# Mutating an antibody against a DUF1971 protein

The surface this antibody covers is part strand, part loop. The strands present arginines among aromatic and aliphatic side chains, and the neighboring loops add prolines, a lysine and a glutamate. It belongs to a DUF1971 domain-containing protein from Erythrobacteraceae, and the sequence here may be just one domain of that protein. Every structure and outcome below is computed, and none comes from an assay.

Target: MSEARLKTYRQIGPFDETSLPAGLLAEHRLKPGTWGRLEMIAGAVMLVWDDEAGGRERLSAGDIARIPPQRPHHLEPEGPFTLSIAFQRPA

Starting antibody Fv: VH: QVQLVQSGAEVRKPGASTKVSCKASGYTFTDHDMHWVRQAPGQGLEWMGIILPNIGYTTYAQKLQGRVTMTRDTSTSTVYMELSSLRSEDTAVYYCAREDYFDDTLDQPIAYWGQGTLVTVSS VL: QSVLTQPSSVSGTPGQRVTISCSGSSSIFGYHGVNWYQQLPGTAPKLLIYGNNNRLSGVPDRFSGSKSGTSASLAISGLQSEDEADYYCAANLNGPELGVFGGGTKLTVL

Antibody residues carry H: for the heavy chain or L: for the light chain, and target residues have no prefix. Numbering is sequential along each chain.

In the starting model, the heavy chain makes most of the contacts. H:D33 forms salt bridges with K31 and R89, H:E99 also pairs with K31, CDR-H2 rests against P32, R89 and P90, and CDR-H3 runs along R10. Each mutant is built on the current lead, the best design so far, and compared with it.

## H:Y101F

H:Y101, in CDR-H3, packs against Y9 and R10. With phenylalanine here, how is the binder predicted to compare with the starting design?

Result: It is predicted to bind better, and becomes the current lead.

H:F101 keeps R10 and trades Y9 for F87. The backbone of H:D31 gains a hydrogen bond to R10, while L:Y31 loses touch with H28. Removing the hydroxyl probably lets the ring settle against nonpolar F87 without burying a polar group.

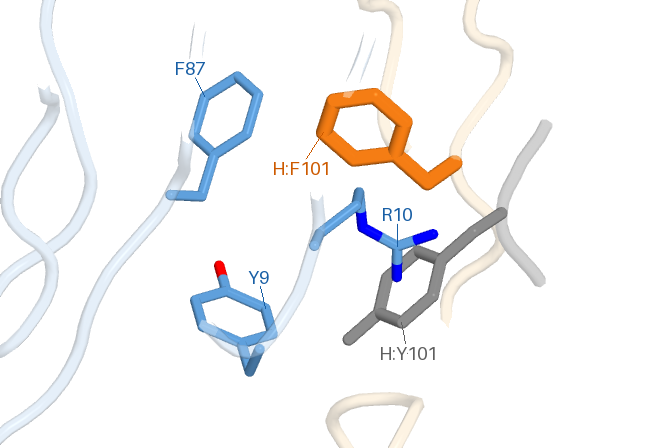
H:Y101F with Y9, R10 and F87, showing the old side chain in gray, the new one in orange and target residues in blue. The close-ups each come from a single predicted structure, whose polar contacts are dashed; some don't hold up in repeat predictions, and the text doesn't count them.

## H:L52Y

H:L52, in CDR-H2, lies against R89. Does a tyrosine here cost predicted affinity?

Result: No, predicted affinity is about the same, and the lead stays.

The pose shifts, and H:Y52 packs on K31 and P32. The H:T30 backbone bonds to R89, and H:D31 finds K7 and Y9. In exchange, H:D31 lets go of R10, and H:N54 and H:I55 lose their contacts with R89. Gains and losses appear to cancel.

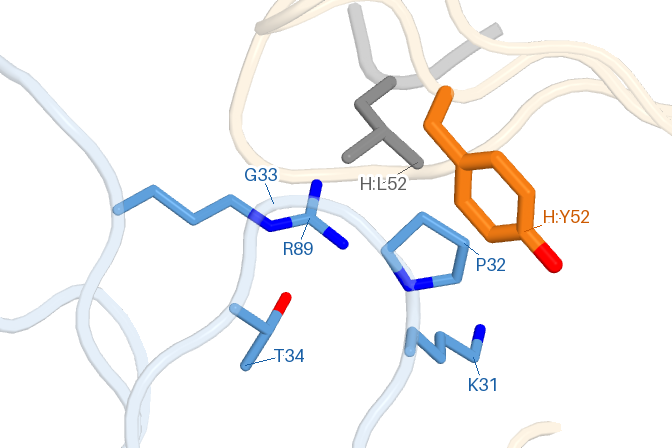
H:L52Y with K31, P32, G33, T34 and R89.

## H:E99V + L:Y31L

H:E99, in CDR-H3, forms a salt bridge with K31, and L:Y31, in CDR-L1, rests on A26 and E27. Does this pair of mutations improve predicted binding?

Result: No, it is a large predicted regression.

The mutant has no reliable docked structure from which to read contacts. Valine cannot balance the charge of K31, which is a plausible cause, but the two mutations cannot be judged separately.

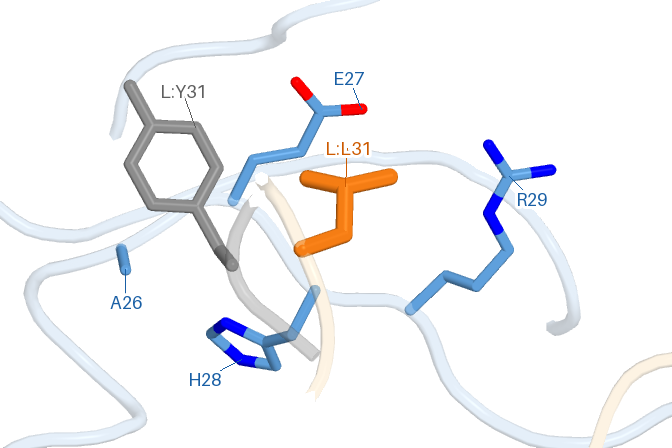
L:Y31L, laid onto the lead's pose, with A26, E27, H28 and R29.

## H:D31G + H:D103F

H:D31, in CDR-H1, bonds to R10 through its backbone, and H:D103, in CDR-H3, packs on I12. Good or bad for predicted binding?

Result: Bad, by a wide predicted margin.

H:G31 only grazes Y9 and R10. H:F103 stays on I12, joined by H:F101, and H:N54 replaces H:I55 in packing on R89. Glycine may loosen the loop that held the bond to R10, although the phenylalanine could share the blame.

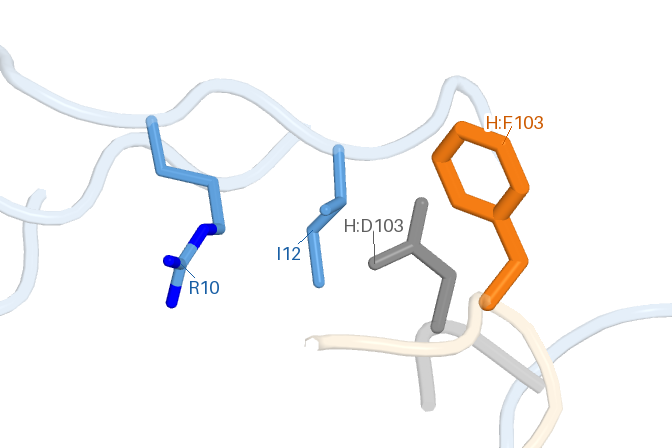
H:D103F with R10 and I12.

## H:D103W

This time the aspartate on I12 changes alone, to tryptophan. How does modelled binding compare with the current lead?

Result: It is comparable, and the mutation is not kept.

H:W103 reaches F15, while H:F101 picks up I12. The position evidently has room for a large ring but gains nothing from this one. That hints that glycine was the trouble in the previous mutant, though tryptophan is an imperfect stand-in for phenylalanine.

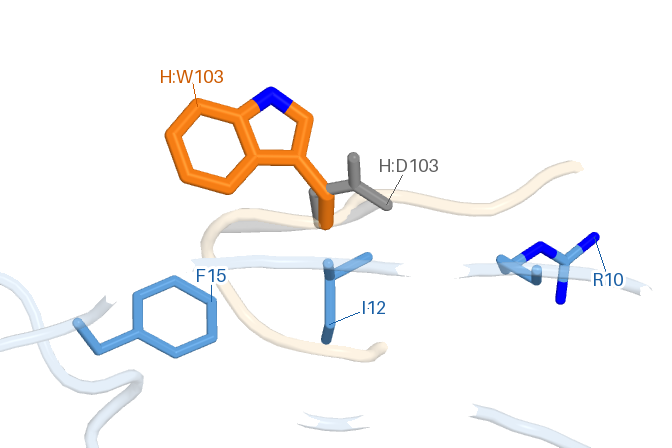
H:D103W with R10, I12 and F15.

## H:I55P

H:I55, in CDR-H2, touches both R89 and P90. Is proline expected to lose affinity?

Result: Yes, predicted affinity falls.

H:P55 retains only P90, and neighboring H:N54 loses its hydrogen bond to R89. Proline has less reach and restricts the backbone, so it may weaken the loop's hold on the arginine with nothing to compensate.

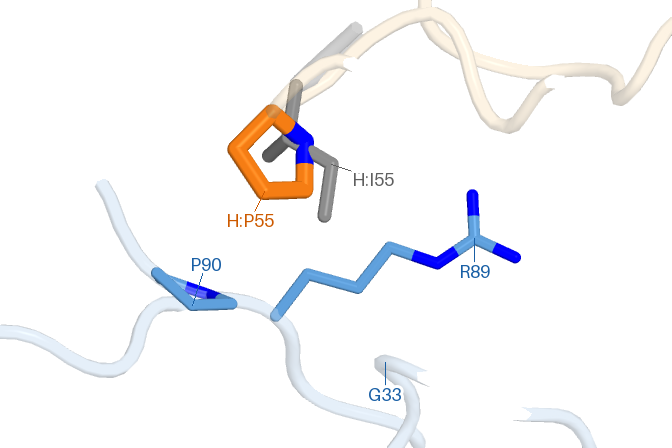
H:I55P with G33, R89 and P90.

## H:D104P

H:D104, in CDR-H3, just brushes P21. Is proline here a predicted improvement?

Result: No, it is a predicted regression.

H:P104 makes the same faint contact, but H:D103 comes away from I12. A residue that hardly meets the target can still shape its loop, and proline may bend this one unfavorably.

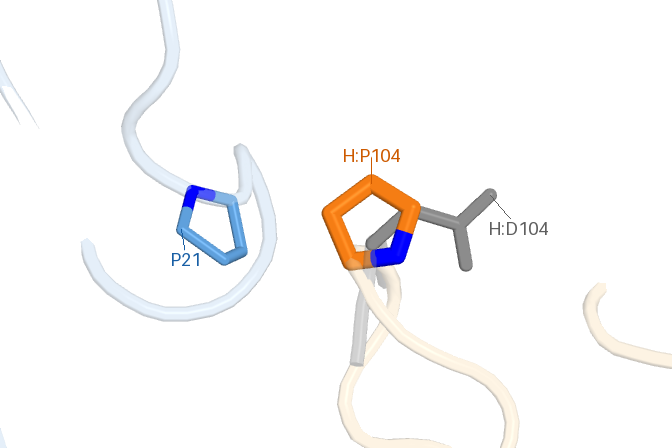
H:D104P with P21.

## L:N94Q

L:N94, in CDR-L3, sits loosely beside the stretch from H28 to K31. Is the longer amide good or bad for modelled binding?

Result: Neither, in the model, so the lead is unchanged.

The pose shifts, leaving L:Q94 in slight contact with E27 and H28. H:L52 moves from R89 to P32, H:F101 adds Y9, and H:N54 packs on R89 instead of bonding to it. The H:D31 bond to R10 also goes. The rearrangement seems to be an even trade.

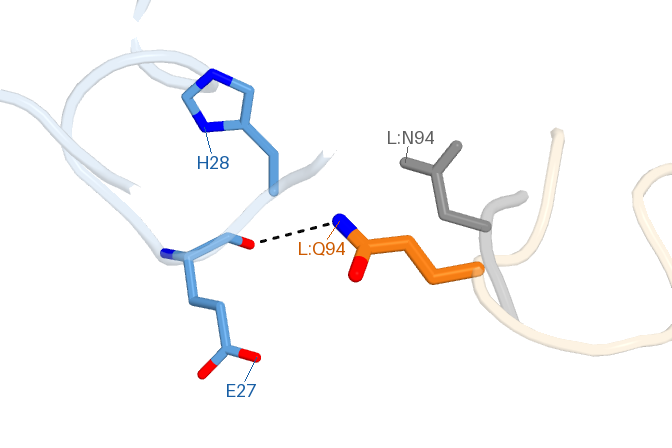
L:N94Q with E27 and H28, the old binder laid onto the new pose.

## H:F101I + H:T105D

H:F101 packs against R10 and F87, while H:T105, further along CDR-H3, skims P21 and G23. How does the double mutant compare with the lead in predicted binding?

Result: It is predicted to bind far worse.

In a shifted pose, H:I101 keeps R10 but misses F87. The H:D105 backbone bonds to R10 and H:Q108 packs on it, while H:D31 loses R10 and H:D103 loses I12. Branched isoleucine may be a poor substitute for a flat ring, but this mutant alone cannot assign the cause.

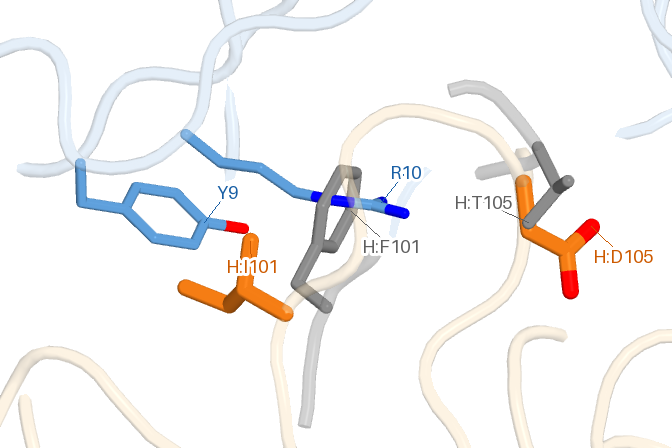
H:F101I + H:T105D with Y9 and R10, the old binder laid onto the new pose.

## H:F101I + L:N94Q

The ring on R10 and F87 again becomes isoleucine, now paired with glutamine at the loosely engaged L:N94. Does predicted affinity drop?

Result: Yes, predicted affinity drops sharply.

The pose moves. H:I101 touches Y9 and R10 but not F87, and L:Q94 stays marginal. H:D31 swaps R10 for K7, the H:F102 and H:T105 backbones bond to R10, and H:N54 and H:I55 lose their R89 contacts. Since L:N94Q alone is neutral, H:F101I is the likely culprit, suggesting that this site needs an aromatic ring as well as hydrophobicity.

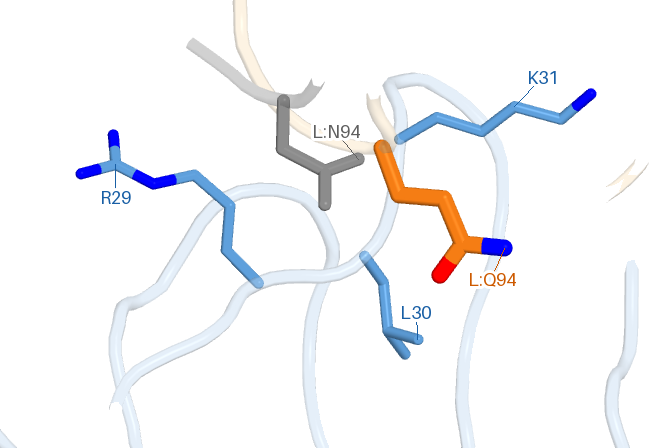
L:N94Q with R29, L30 and K31, the old binder laid onto the new pose.

## H:I50E

H:I50, in CDR-H2, packs against K31. Does offering that lysine a glutamate improve predicted binding?

Result: No, the predicted regression is large.

H:E50 does form a salt bridge with K31, and the H:T105 backbone bonds to R10. But the pose shifts, separating H:D31 from R10, H:I55 from R89 and H:F101 from F87. K31 already has acidic partners in H:D33 and H:E99, so another probably crowds like charges while removing nonpolar cover from the lysine's stem.

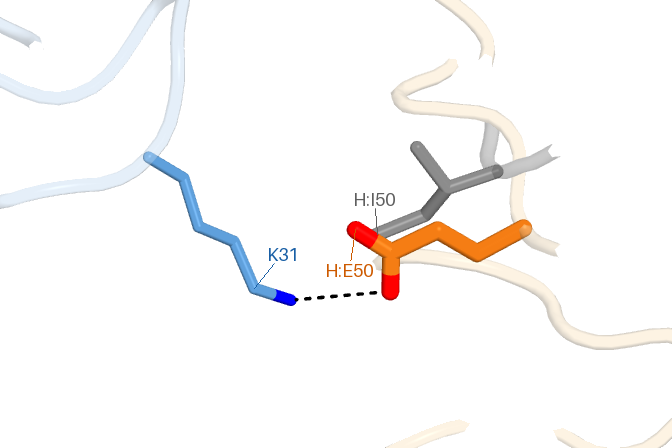
H:I50E with K31.

## H:T59W

H:T59, in CDR-H2, makes only glancing contact with P32. Good or bad for predicted binding: tryptophan?

Result: Bad, with weaker predicted binding.

H:W59 packs on P32 and G33, but H:D31 loses R10, H:F101 loses F87 and H:D103 loses I12. The bulky ring seems to gain contact with the loop at the expense of the strands.

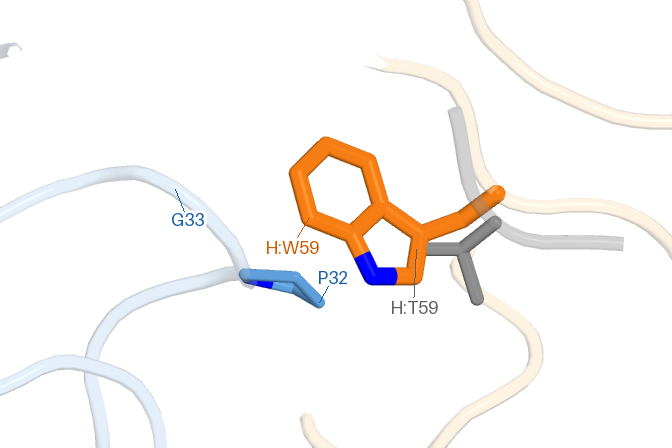
H:T59W with P32 and G33.

## L:Y31K

L:Y31 rests against A26 and E27. With lysine in its place, how does modelled binding compare with the lead?

Result: It is predicted to be better, and this mutant, carrying H:Y101F as well, is the new lead.

L:K31 still packs on A26 and adds a hydrogen bond to the backbone of E27. Lysine probably suits the site because its stem preserves some packing while its positive tip complements an acidic stretch of loop.

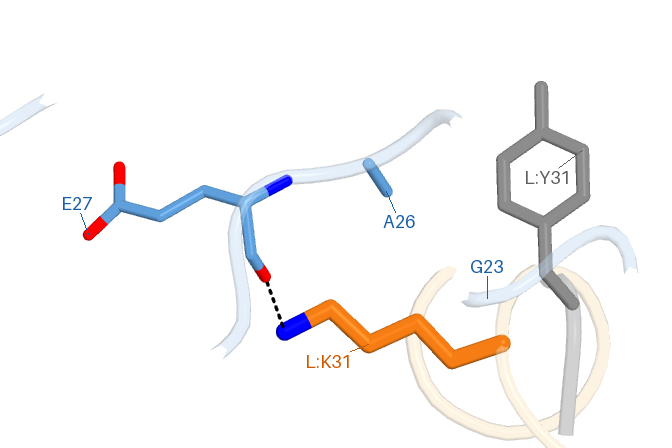
L:Y31K with G23, A26 and E27, the old binder laid onto the new pose.

## H:L52Y + L:G30N

In the current lead, H:L52 packs on K31 and P32, and L:G30, in CDR-L1, lightly touches A22 and G23. Does this pair lose predicted affinity?

Result: No, predicted affinity rises, and both mutations join the lead.

H:Y52 spans K31, P32 and R89 and hydrogen bonds to the P32 backbone. L:L98 also gains packing on K31, while L:N30 has no consistent target contact. The contacts point to the tyrosine, but it was neutral alone on the earlier lead, so it may depend on L:G30N or L:Y31K.

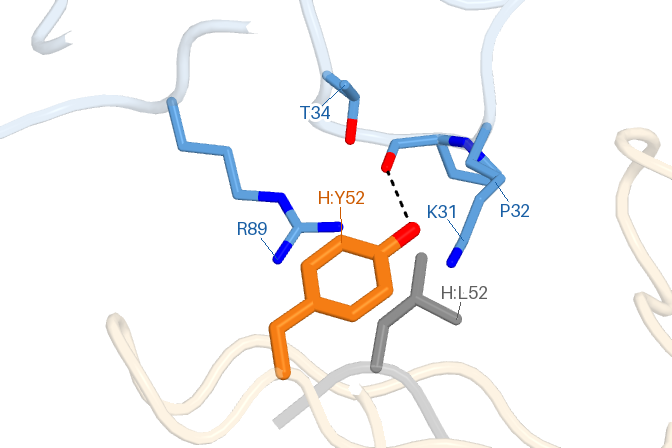
H:L52Y with K31, P32, T34 and R89.

## H:Y52E

H:Y52 lies across K31, P32 and R89 and bonds to the P32 backbone. Is glutamate, beside these basic residues, a predicted improvement?

Result: No, it is a large predicted regression.

No dependable pose emerges. Leucine and tyrosine both offer a nonpolar surface here, so glutamate probably forfeits that packing and adds charge where H:D33 already serves both basic residues.

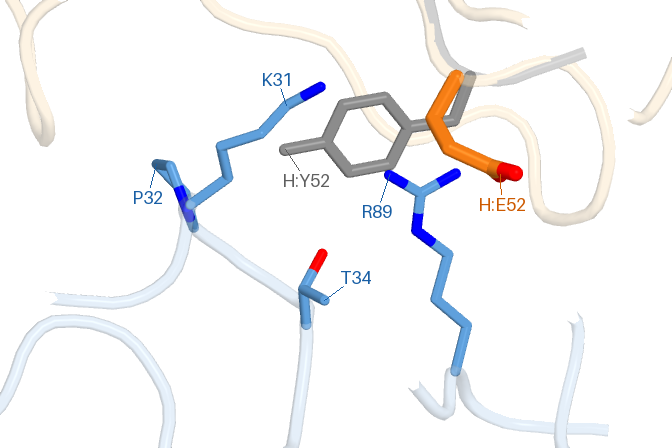
H:Y52E, laid onto the lead's pose, with K31, P32, T34 and R89.

## The final design

The best design combines H:Y101F + L:Y31K + H:L52Y + L:G30N. It is predicted to bind far better than the start, with a confidently modelled interface.

Final antibody Fv: VH: QVQLVQSGAEVRKPGASTKVSCKASGYTFTDHDMHWVRQAPGQGLEWMGIIYPNIGYTTYAQKLQGRVTMTRDTSTSTVYMELSSLRSEDTAVYYCAREDFFDDTLDQPIAYWGQGTLVTVSS VL: QSVLTQPSSVSGTPGQRVTISCSGSSSIFNKHGVNWYQQLPGTAPKLLIYGNNNRLSGVPDRFSGSKSGTSASLAISGLQSEDEADYYCAANLNGPELGVFGGGTKLTVL

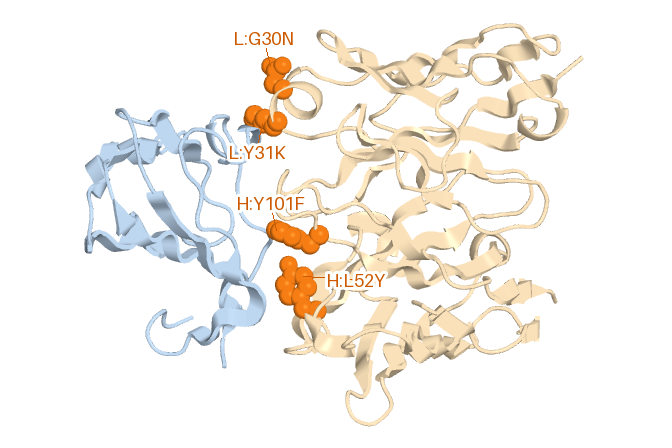
The whole final complex, with the target in pale blue, the binder in pale orange and the side chains that differ from the start as orange spheres.

## What this target wants

The predictions favor keeping the acids H:D33 and H:E99 on K31, with H:D33 also pairing with R89. Around them, they favor nonpolar packing: isoleucine at H:50 and H:55 and, in the final background, tyrosine at H:52 across K31, P32 and R89. H:N54 adds a hydrogen bond to R89, and H:Y57 and L:L98 cover P32.

On the strands, the preferred residue at H:101 is phenylalanine, set against R10 and F87, with the H:D31 backbone bonded to R10. Nearby, H:D103 rests on I12 and H:L106 on P21 and L24. On the light chain, the predictions favor lysine at L:31, which forms a salt bridge with E27 in the final model.

They disfavor extra acids at H:50 or H:52, proline at H:55 or H:104, tryptophan at H:59 and probably isoleucine at H:101. A new contact is worth little in these models if it displaces the ones already holding the interface together.